# Nanobody design review: an OmpR/PhoB-type domain

The target is an OmpR/PhoB-type domain-containing protein from Micromonosporaceae.

Target sequence: MPTVTLTVTLSGPDAQVSADRLVQAISEVEHGSAHGTPVTTPVVIDTASRRVLLGGRPVRFTRREYDLLLFLTSHPGAAFTRLQLLREVWGHEFSGERTVDVHVRRVRVKLGVHGDAISTVHGFGYRLEPSNSLSLLRHLPN

Starting nanobody, numbered sequentially along the chain: EVQLVESGGGVVQPGGSLRLSCVASRITLSSPGMAWYRQTPGNQRDWLATIMKSGSLYYADSVKGRFTVSRDNAKNTVYLQMNSLRPEDTALYYCRDLGYSYWGQGTLVTVSS

Predicted starting complex, target first:
């Protein structure tokens, strides 16, 4: 069985972020992309810096917009009621449910063509559709 | 890297029970939680249940009252207790660390008479 060894040297202030992206890409070639689905990650959520990147460019998200996006992308395909989203994203339930609707709309707008990945589940709440359009970049704890 | 290993699948009759396990190779204190999914051929993975770092529990309507998710942090293990199994529960079952965009290998559950 032939073996291939790759050595990659990454430097600079974002070296760990770049390393995590490389590891994720390799994993997707071996596991995710092996399901016959092309992997395209035009939206990246970088939890170390709390940034959302569209095509490599940062897009400004407020705290709640970021937290909402992060929660939904952590649960692809899972539907949550507005009340559940208030509890998990806002940490309380005293804001009105319309607050969730307003933030979903703002997030959809900021995601542009990728905003349709957040779908409305009629009579229930919201879901992130399982897709290749969004990825979560997470740094390991130090 | 984090690796997830599901186990506990098998063949069971309708009405039966199974307990699935998901062992993570590394616990991270920053992990927001773990979830269970299942998949039948030709379909997307369906979300079933989530246990948040906080301990909050969420279930899909199709499994509420029949499935229970739990966690043993000392063993780096999350469980899915499945009761009152039905033929439509036949699927490949996956666990997922909510902090990462990758899947475990899956464990097959077959419910047939």
């Amino acid at each position: 069985m032939p073996t291939v060894t790759l050595t990659v040297t990454l430097s600079g202030p974002d070296a760990q972020v770049s390393a995590d992206r490389l590891v994720q890409a390799i994993s997707e070639v071996e596991h995710g992309s092996a399901h016959g689905t092309p992997v395209t990650t035009p939206v990246v959520i970088d939890t170390a810096s709390r940034r959302v990147l569209l095509g490599g460019r940062p897009v400004r998200f407020t705290r709640r917009e970021y937290d909402l996006l992060l929660f939904l992308t952590s649960h692809p395909g899972a539907a949550f009621t507005r009340l559940q989203l208030l509890r998990e994203v806002w940490g309380h339930e005293f804001s009105g449910e319309r607050t969730v609707d307003v933030h979903v709309r703002r997030v959809r707008v900021k995601l542009g063509v990728h905003g349709d990945a957040i779908s409305t589940v009629h009579g229930f709440g919201y879901r992130l559709e399982p897709s290749n359009s969004l990825s979560l970049l997470r740094h390991l704890p130090n | 890297e984090v690796q997830l290993v599901e186990s506990g699948g098998g063949v069971v009759q309708p009405g039966g029970s199974l307990r699935l396990s998901c062992v993570a190779s590394r616990i991270t204190l920053s992990s927001p939680g773990m979830a269970w999914y299942r998949q039948t051929p030709g379909n997307q993975r369906d979300w079933l249940a989530t246990i948040m770092k906080s301990g909050s529990l969420y279930y899909a309507d199709s499994v509420k009252g029949r499935f229970t998710v739990s966690r043993d942090n000392a063993k780096n293990t999350v469980y899915l207790q499945m009761n009152s199994l039905r033929p439509e529960d036949t699927a490949l079952y996956y666990c997922r660390d909510l902090g990462y965009s990758y899947w475990g290998q899956g464990t097959l559950v077959t419910v047939s008479s």

All structures and effects on binding described here are computed predictions, not measurements.

## 1. p.Leu29Met

The change p.Leu29Met is predicted to be neutral, so the starting design remains the current lead. The pose shifts, but neither side chain at this CDR1 position makes lasting contact with the target.

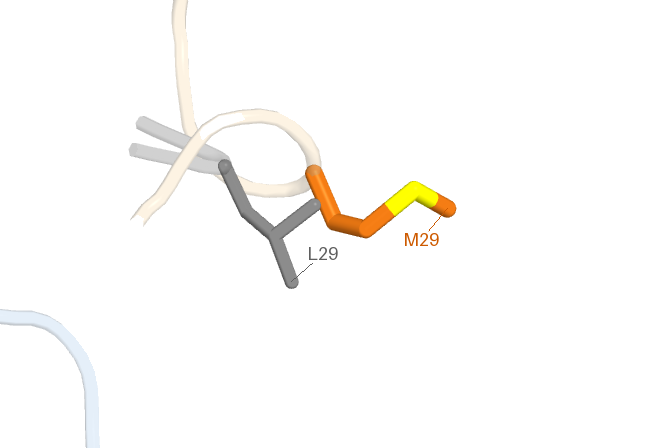
Close-up of p.Leu29Met, old side chain gray and new orange; target residues, otherwise blue, are too distant to be drawn. In every panel, a dashed line is a polar contact in that particular model; the text counts only contacts that most of the models share.

## 2. p.Gly99Trp

With p.Gly99Trp, predicted binding is weaker, and the change is dropped. Gly99 in CDR3 only grazes target Arg138, and with tryptophan the binder cannot be placed reliably. The bulky, rigid ring may be hard to accommodate here.

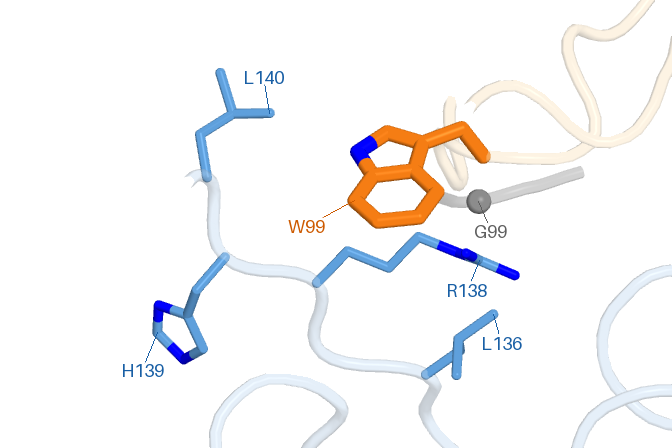
p.Gly99Trp with target Leu136, Arg138, His139 and Leu140.

## 3. p.Leu98Thr

The modelled interaction gets stronger with p.Leu98Thr, which becomes the current lead. In CDR3, both residues hydrogen-bond through their backbone to target Ser74 and rest against target His75, while binder Thr50 loses its His75 contact. These contacts do not explain the gain, though a smaller side chain may fit more easily.

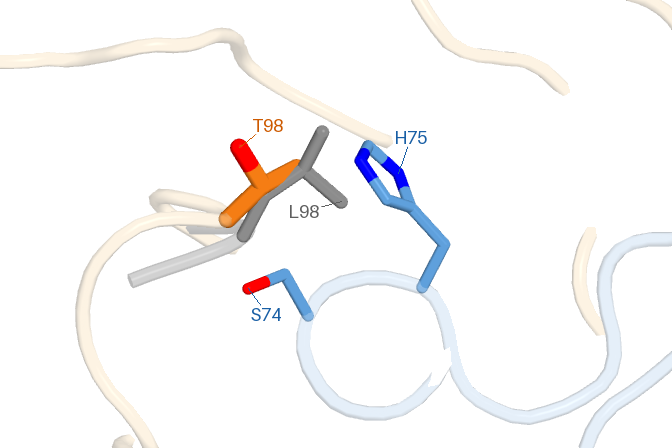
p.Leu98Thr beside target Ser74 and His75.

## 4. p.Arg96Ser

The change p.Arg96Ser is predicted to diminish binding and is not kept. Arg96 in CDR3 hydrogen-bonds to the backbone of target Ser74 and lies against target Pro76. With serine, the binder adopts a different pose in which this residue merely brushes target Arg57. Serine is probably too short to reach the original site.

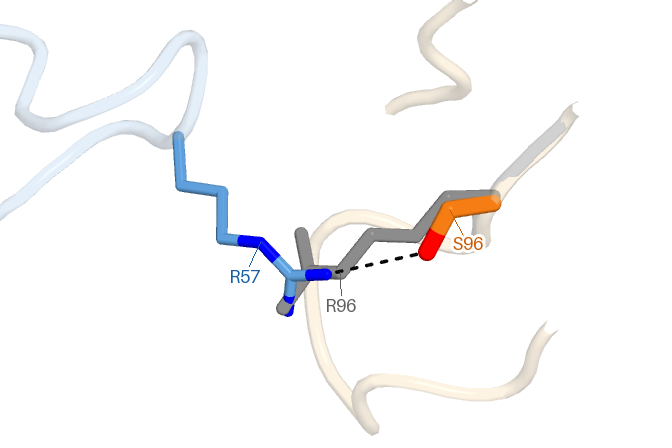
p.Arg96Ser with target Arg57, the old binder overlaid on the new pose.

## 5. p.Ser56Arg

Predicted binding is stronger with p.Ser56Arg, which joins Thr98 in the current lead. Ser56 in CDR2 hardly reaches the target's helical residues Arg87 and Glu88. Arginine forms a salt bridge with Glu88 and lies along Arg87, which apparently outweighs bringing like charges together. The pose also shifts, and binder Met52 gains contact with target Phe80.

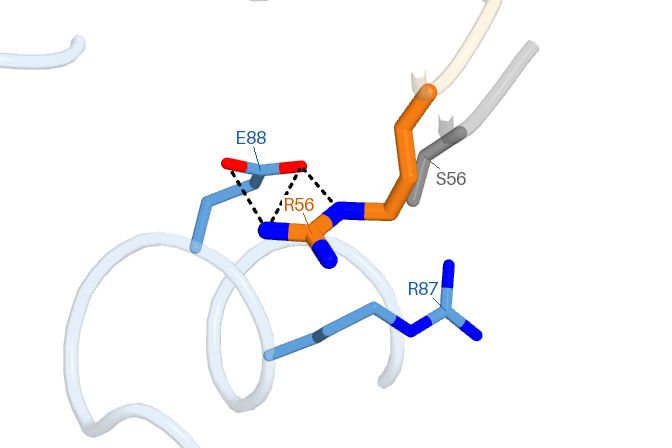
p.Ser56Arg beside target Arg87 and Glu88.

## 6. p.Tyr58Ala

The change p.Tyr58Ala is predicted to be strongly deleterious, so tyrosine stays. Tyr58 in CDR2 sits against target Phe80, Gln84 and Glu88 and hydrogen-bonds to Glu88. Alanine has neither the ring nor the hydroxyl, and no dependable pose emerges, suggesting that this tyrosine anchors the binder.

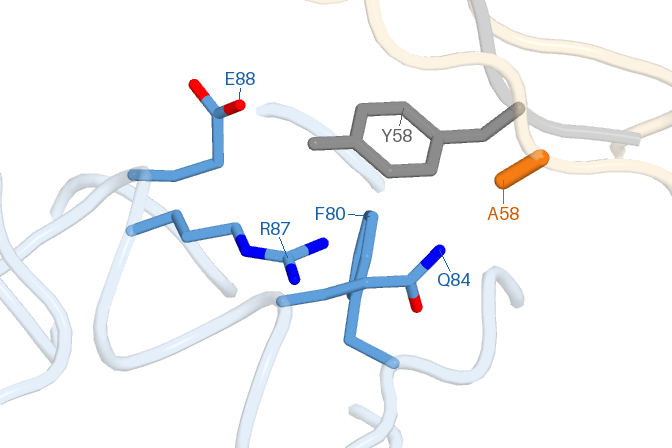
p.Tyr58Ala with target Phe80, Gln84, Arg87 and Glu88.

## 7. p.Thr98Tyr

With p.Thr98Tyr, the modelled interaction gets much weaker, and the current lead stands. Tyrosine touches target Ser74 and His75, as threonine does. However, the pose shifts, binder Arg96 loses its hydrogen bond to the Ser74 backbone, and binder Met52 leaves target Phe80. The large ring may push the binder out of position.

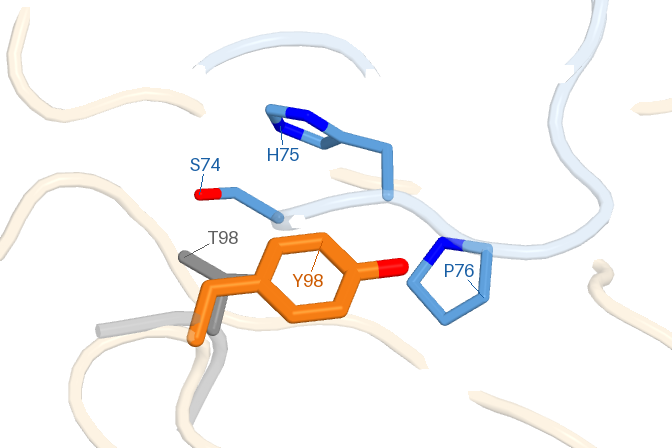
p.Thr98Tyr with target Ser74, His75 and Pro76, the old binder overlaid on the new pose.

## 8. p.Arg96Tyr

The change p.Arg96Tyr is predicted to boost binding and enters the current lead alongside Arg56 and Thr98. Tyrosine keeps the contact with target Pro76 but gives up the hydrogen bond to target Ser74. In the shifted pose, the backbone of binder Thr98 gains a hydrogen bond to target Arg138. Binder Met52 parts from target Phe71 and Phe80, and binder Tyr100 from Arg138. Aromatic rings often pair well with proline, which, with the new backbone bond, may outweigh these losses.

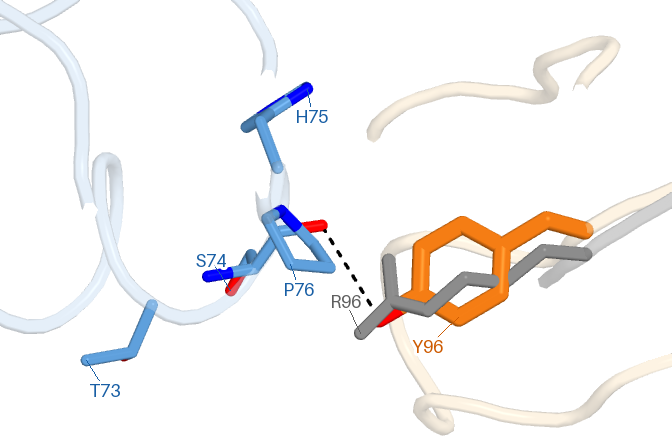
p.Arg96Tyr with target Thr73, Ser74, His75 and Pro76.

## 9. p.Ser101Gly

Predicted binding is about the same with p.Ser101Gly, which is not adopted. Ser101 in CDR3 hydrogen-bonds to target Arg138, whereas glycine only skims it. As the pose shifts, binder Tyr96 bonds to Arg138, possibly compensating. Binder Met52 regains target Phe71 and Phe80, while binder Tyr100 loses target Pro141.

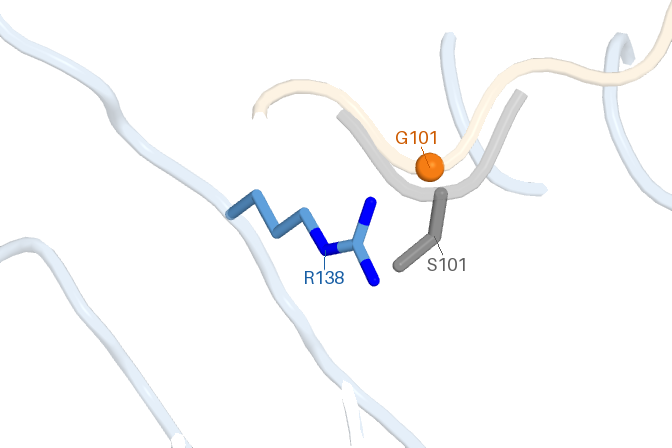
p.Ser101Gly with target Arg138, the old binder overlaid on the new pose.

## 10. p.Tyr100Trp

The change p.Tyr100Trp is predicted to be neutral, leaving the current lead in place. This CDR3 ring trades contact with target Pro141 for target Arg138. Binder Met52 and Thr98 lose touch with target His75 and Ser74, respectively. The larger ring seems to rearrange contacts without net benefit.

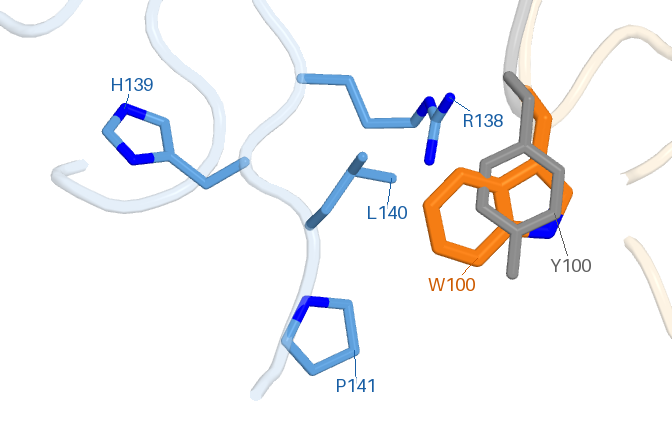
p.Tyr100Trp with target Arg138, His139, Leu140 and Pro141.

## 11. p.Gly99Lys

The modelled interaction holds steady with p.Gly99Lys, and glycine is retained. Both residues hydrogen-bond to target Arg138 through their backbone. Binder Met52 picks up target Phe71 and Phe80, and binder Thr98 loses target Ser74. Flexible lysine may find room where tryptophan, tried on the starting design, did not.

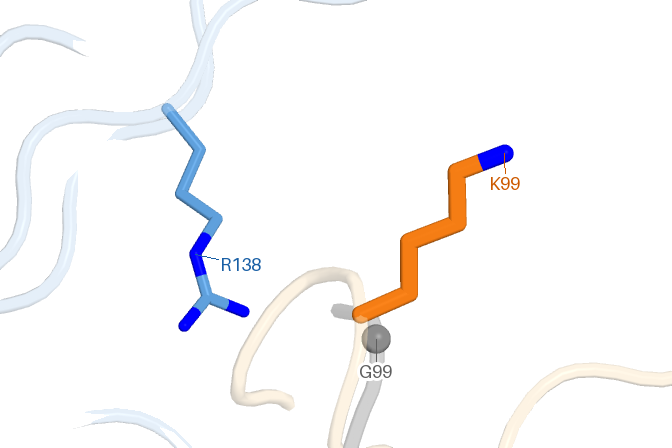
p.Gly99Lys beside target Arg138.

## 12. p.Pro32Asn

With p.Pro32Asn, predicted binding is essentially unchanged, and the current lead stays. Neither residue at this CDR1 position engages the target consistently. The contacts of binder Met52 and Thr98 alter as in the previous variant.

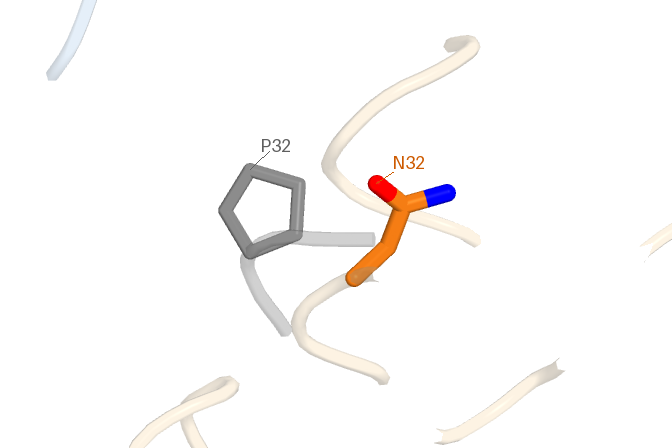
p.Pro32Asn, with no target residue near enough to draw.

## 13. p.Ser31Thr

The change p.Ser31Thr is predicted to be neutral and is not carried forward. This CDR1 position has no persistent target contact, with or without the added methyl group. The same differences at binder Met52 and Thr98 recur, suggesting that those contacts come and go easily.

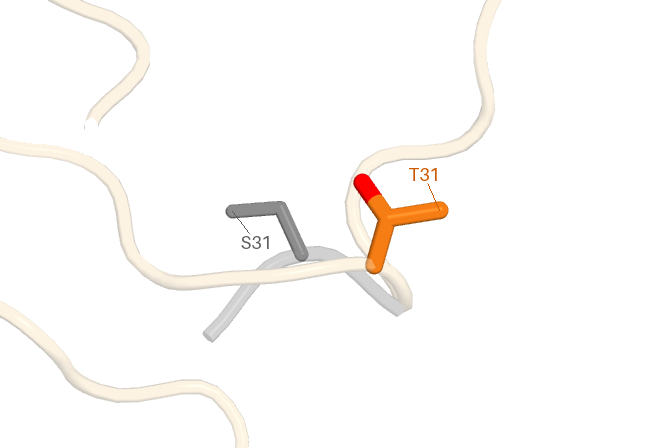
p.Ser31Thr, with no target residue within drawing range.

## 14. p.Thr98Gln

Predicted binding is far weaker with p.Thr98Gln, so threonine remains. Glutamine preserves the contacts with target Ser74 and His75 and the backbone hydrogen bond to target Arg138, and binder Met52 gains target Phe71 and Phe80. The contacts leave the loss unexplained, but leucine, tyrosine and glutamine all trail threonine, implying a preference for a compact residue.

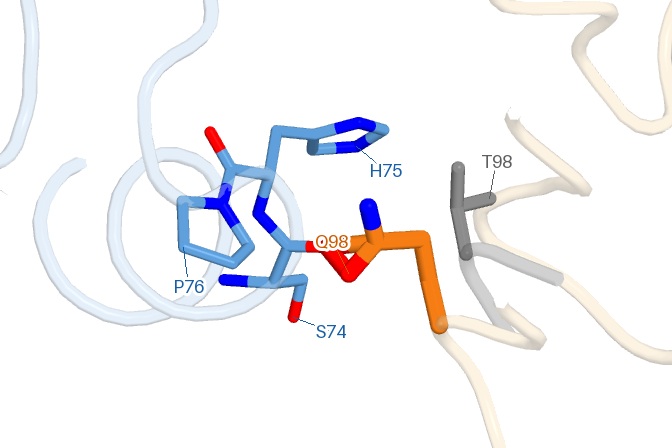
p.Thr98Gln with target Ser74, His75 and Pro76.

## 15. p.Tyr58Asp

The change p.Tyr58Asp is predicted to diminish binding sharply and is discarded. Tyrosine's contacts with target Phe80, Gln84 and Glu88 give way to an uncertain pose. Like alanine, aspartate lacks the ring, and its negative charge may also repel Glu88.

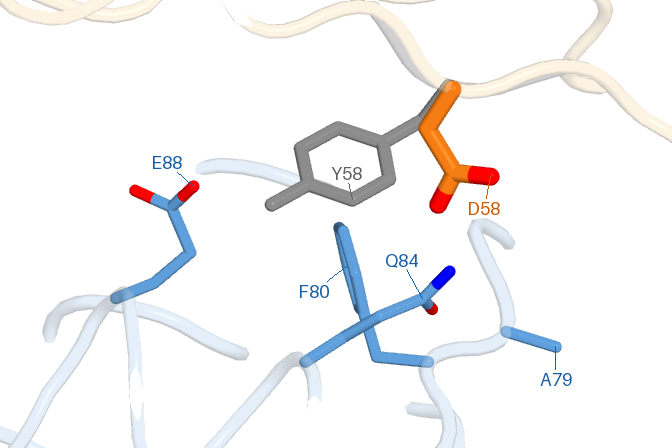
p.Tyr58Asp with target Ala79, Phe80, Gln84 and Glu88, the variant overlaid on the earlier pose.

## 16. p.Tyr96Leu

The modelled interaction gets weaker with p.Tyr96Leu, and the current lead is kept. Where tyrosine rests on target Pro76, leucine makes only glancing contact with it and target Ser74. The pose shifts, and binder Met52 regains target Phe71 and Phe80. A branched aliphatic group probably covers the proline less well than a flat ring.

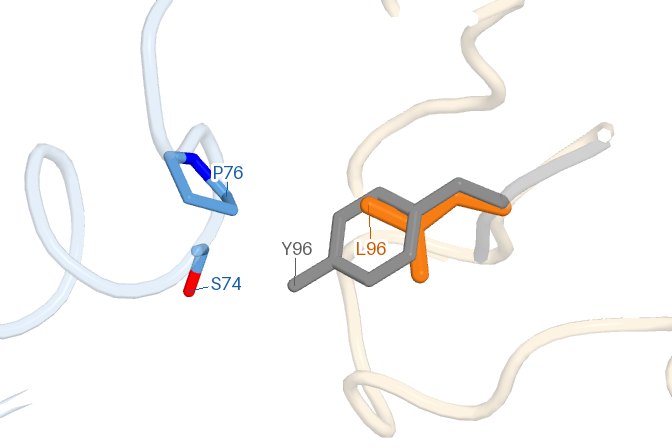
p.Tyr96Leu with target Ser74 and Pro76, the old binder overlaid on the new pose.

## 17. p.Tyr96Trp

The change p.Tyr96Trp is predicted to be deleterious and is set aside. Tryptophan keeps the contact with target Pro76 and adds a hydrogen bond to the backbone of target Ser74, so the contacts do not account for the result. Tyrosine's size and shape may simply fit better.

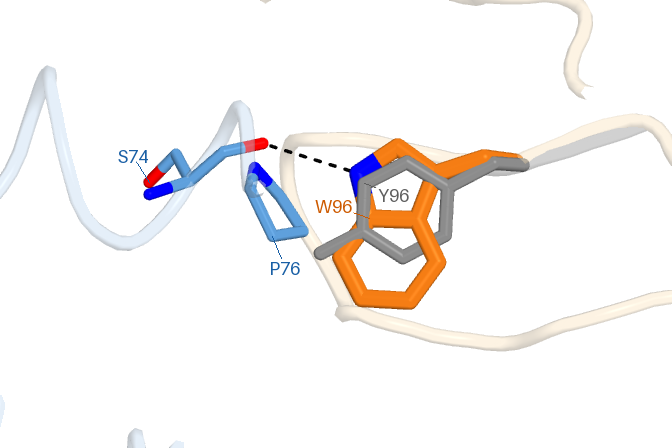
p.Tyr96Trp with target Ser74 and Pro76, the old binder overlaid on the new pose.

## What this target wants from a binder

The best design is variant 8, carrying p.Ser56Arg + p.Arg96Tyr + p.Leu98Thr. Its predicted binding is far stronger than that of the starting design, and its interface is modelled with confidence.

Final sequence: EVQLVESGGGVVQPGGSLRLSCVASRITLSSPGMAWYRQTPGNQRDWLATIMKSGRLYYADSVKGRFTVSRDNAKNTVYLQMNSLRPEDTALYYCYDTGYSYWGQGTLVTVSS

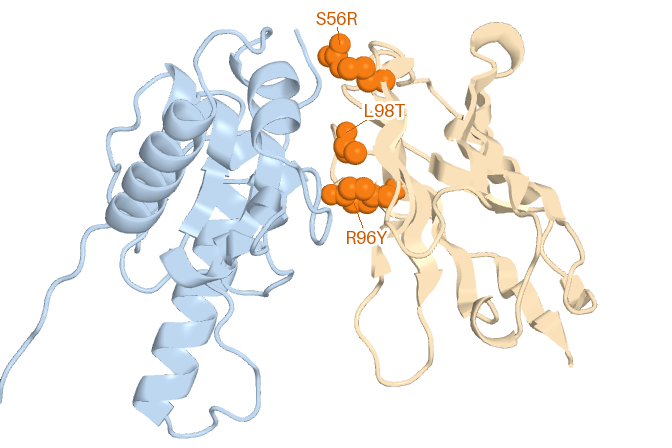
The final complex, target pale blue and binder pale orange, with side chains that differ from the start as orange spheres.

In CDR2, the predictions favor Tyr58 against target Phe80, Gln84 and Glu88, together with a long, positively charged Arg56 that reaches Glu88. In CDR3, they favor a tyrosine ring at 96 against target Pro76 and a compact threonine at 98 beside target Ser74 and His75. Target Arg138 hydrogen-bonds with binder Ser101 and the binder backbone at 98 and 99. Framework residues Tyr37 and Trp47 contact target Pro76 and Ala78, respectively, though their importance is untested.

The predictions argue against alanine or aspartate at 58, larger residues at 98 and tryptophan at 99. At 96, serine trails arginine, and arginine, leucine and tryptophan all trail tyrosine. The changes tried in CDR1 and at 100 and 101 make little difference. Extra contacts alone, such as those of binder Met52 with target Phe71 and Phe80, are a poor guide to stronger predicted binding.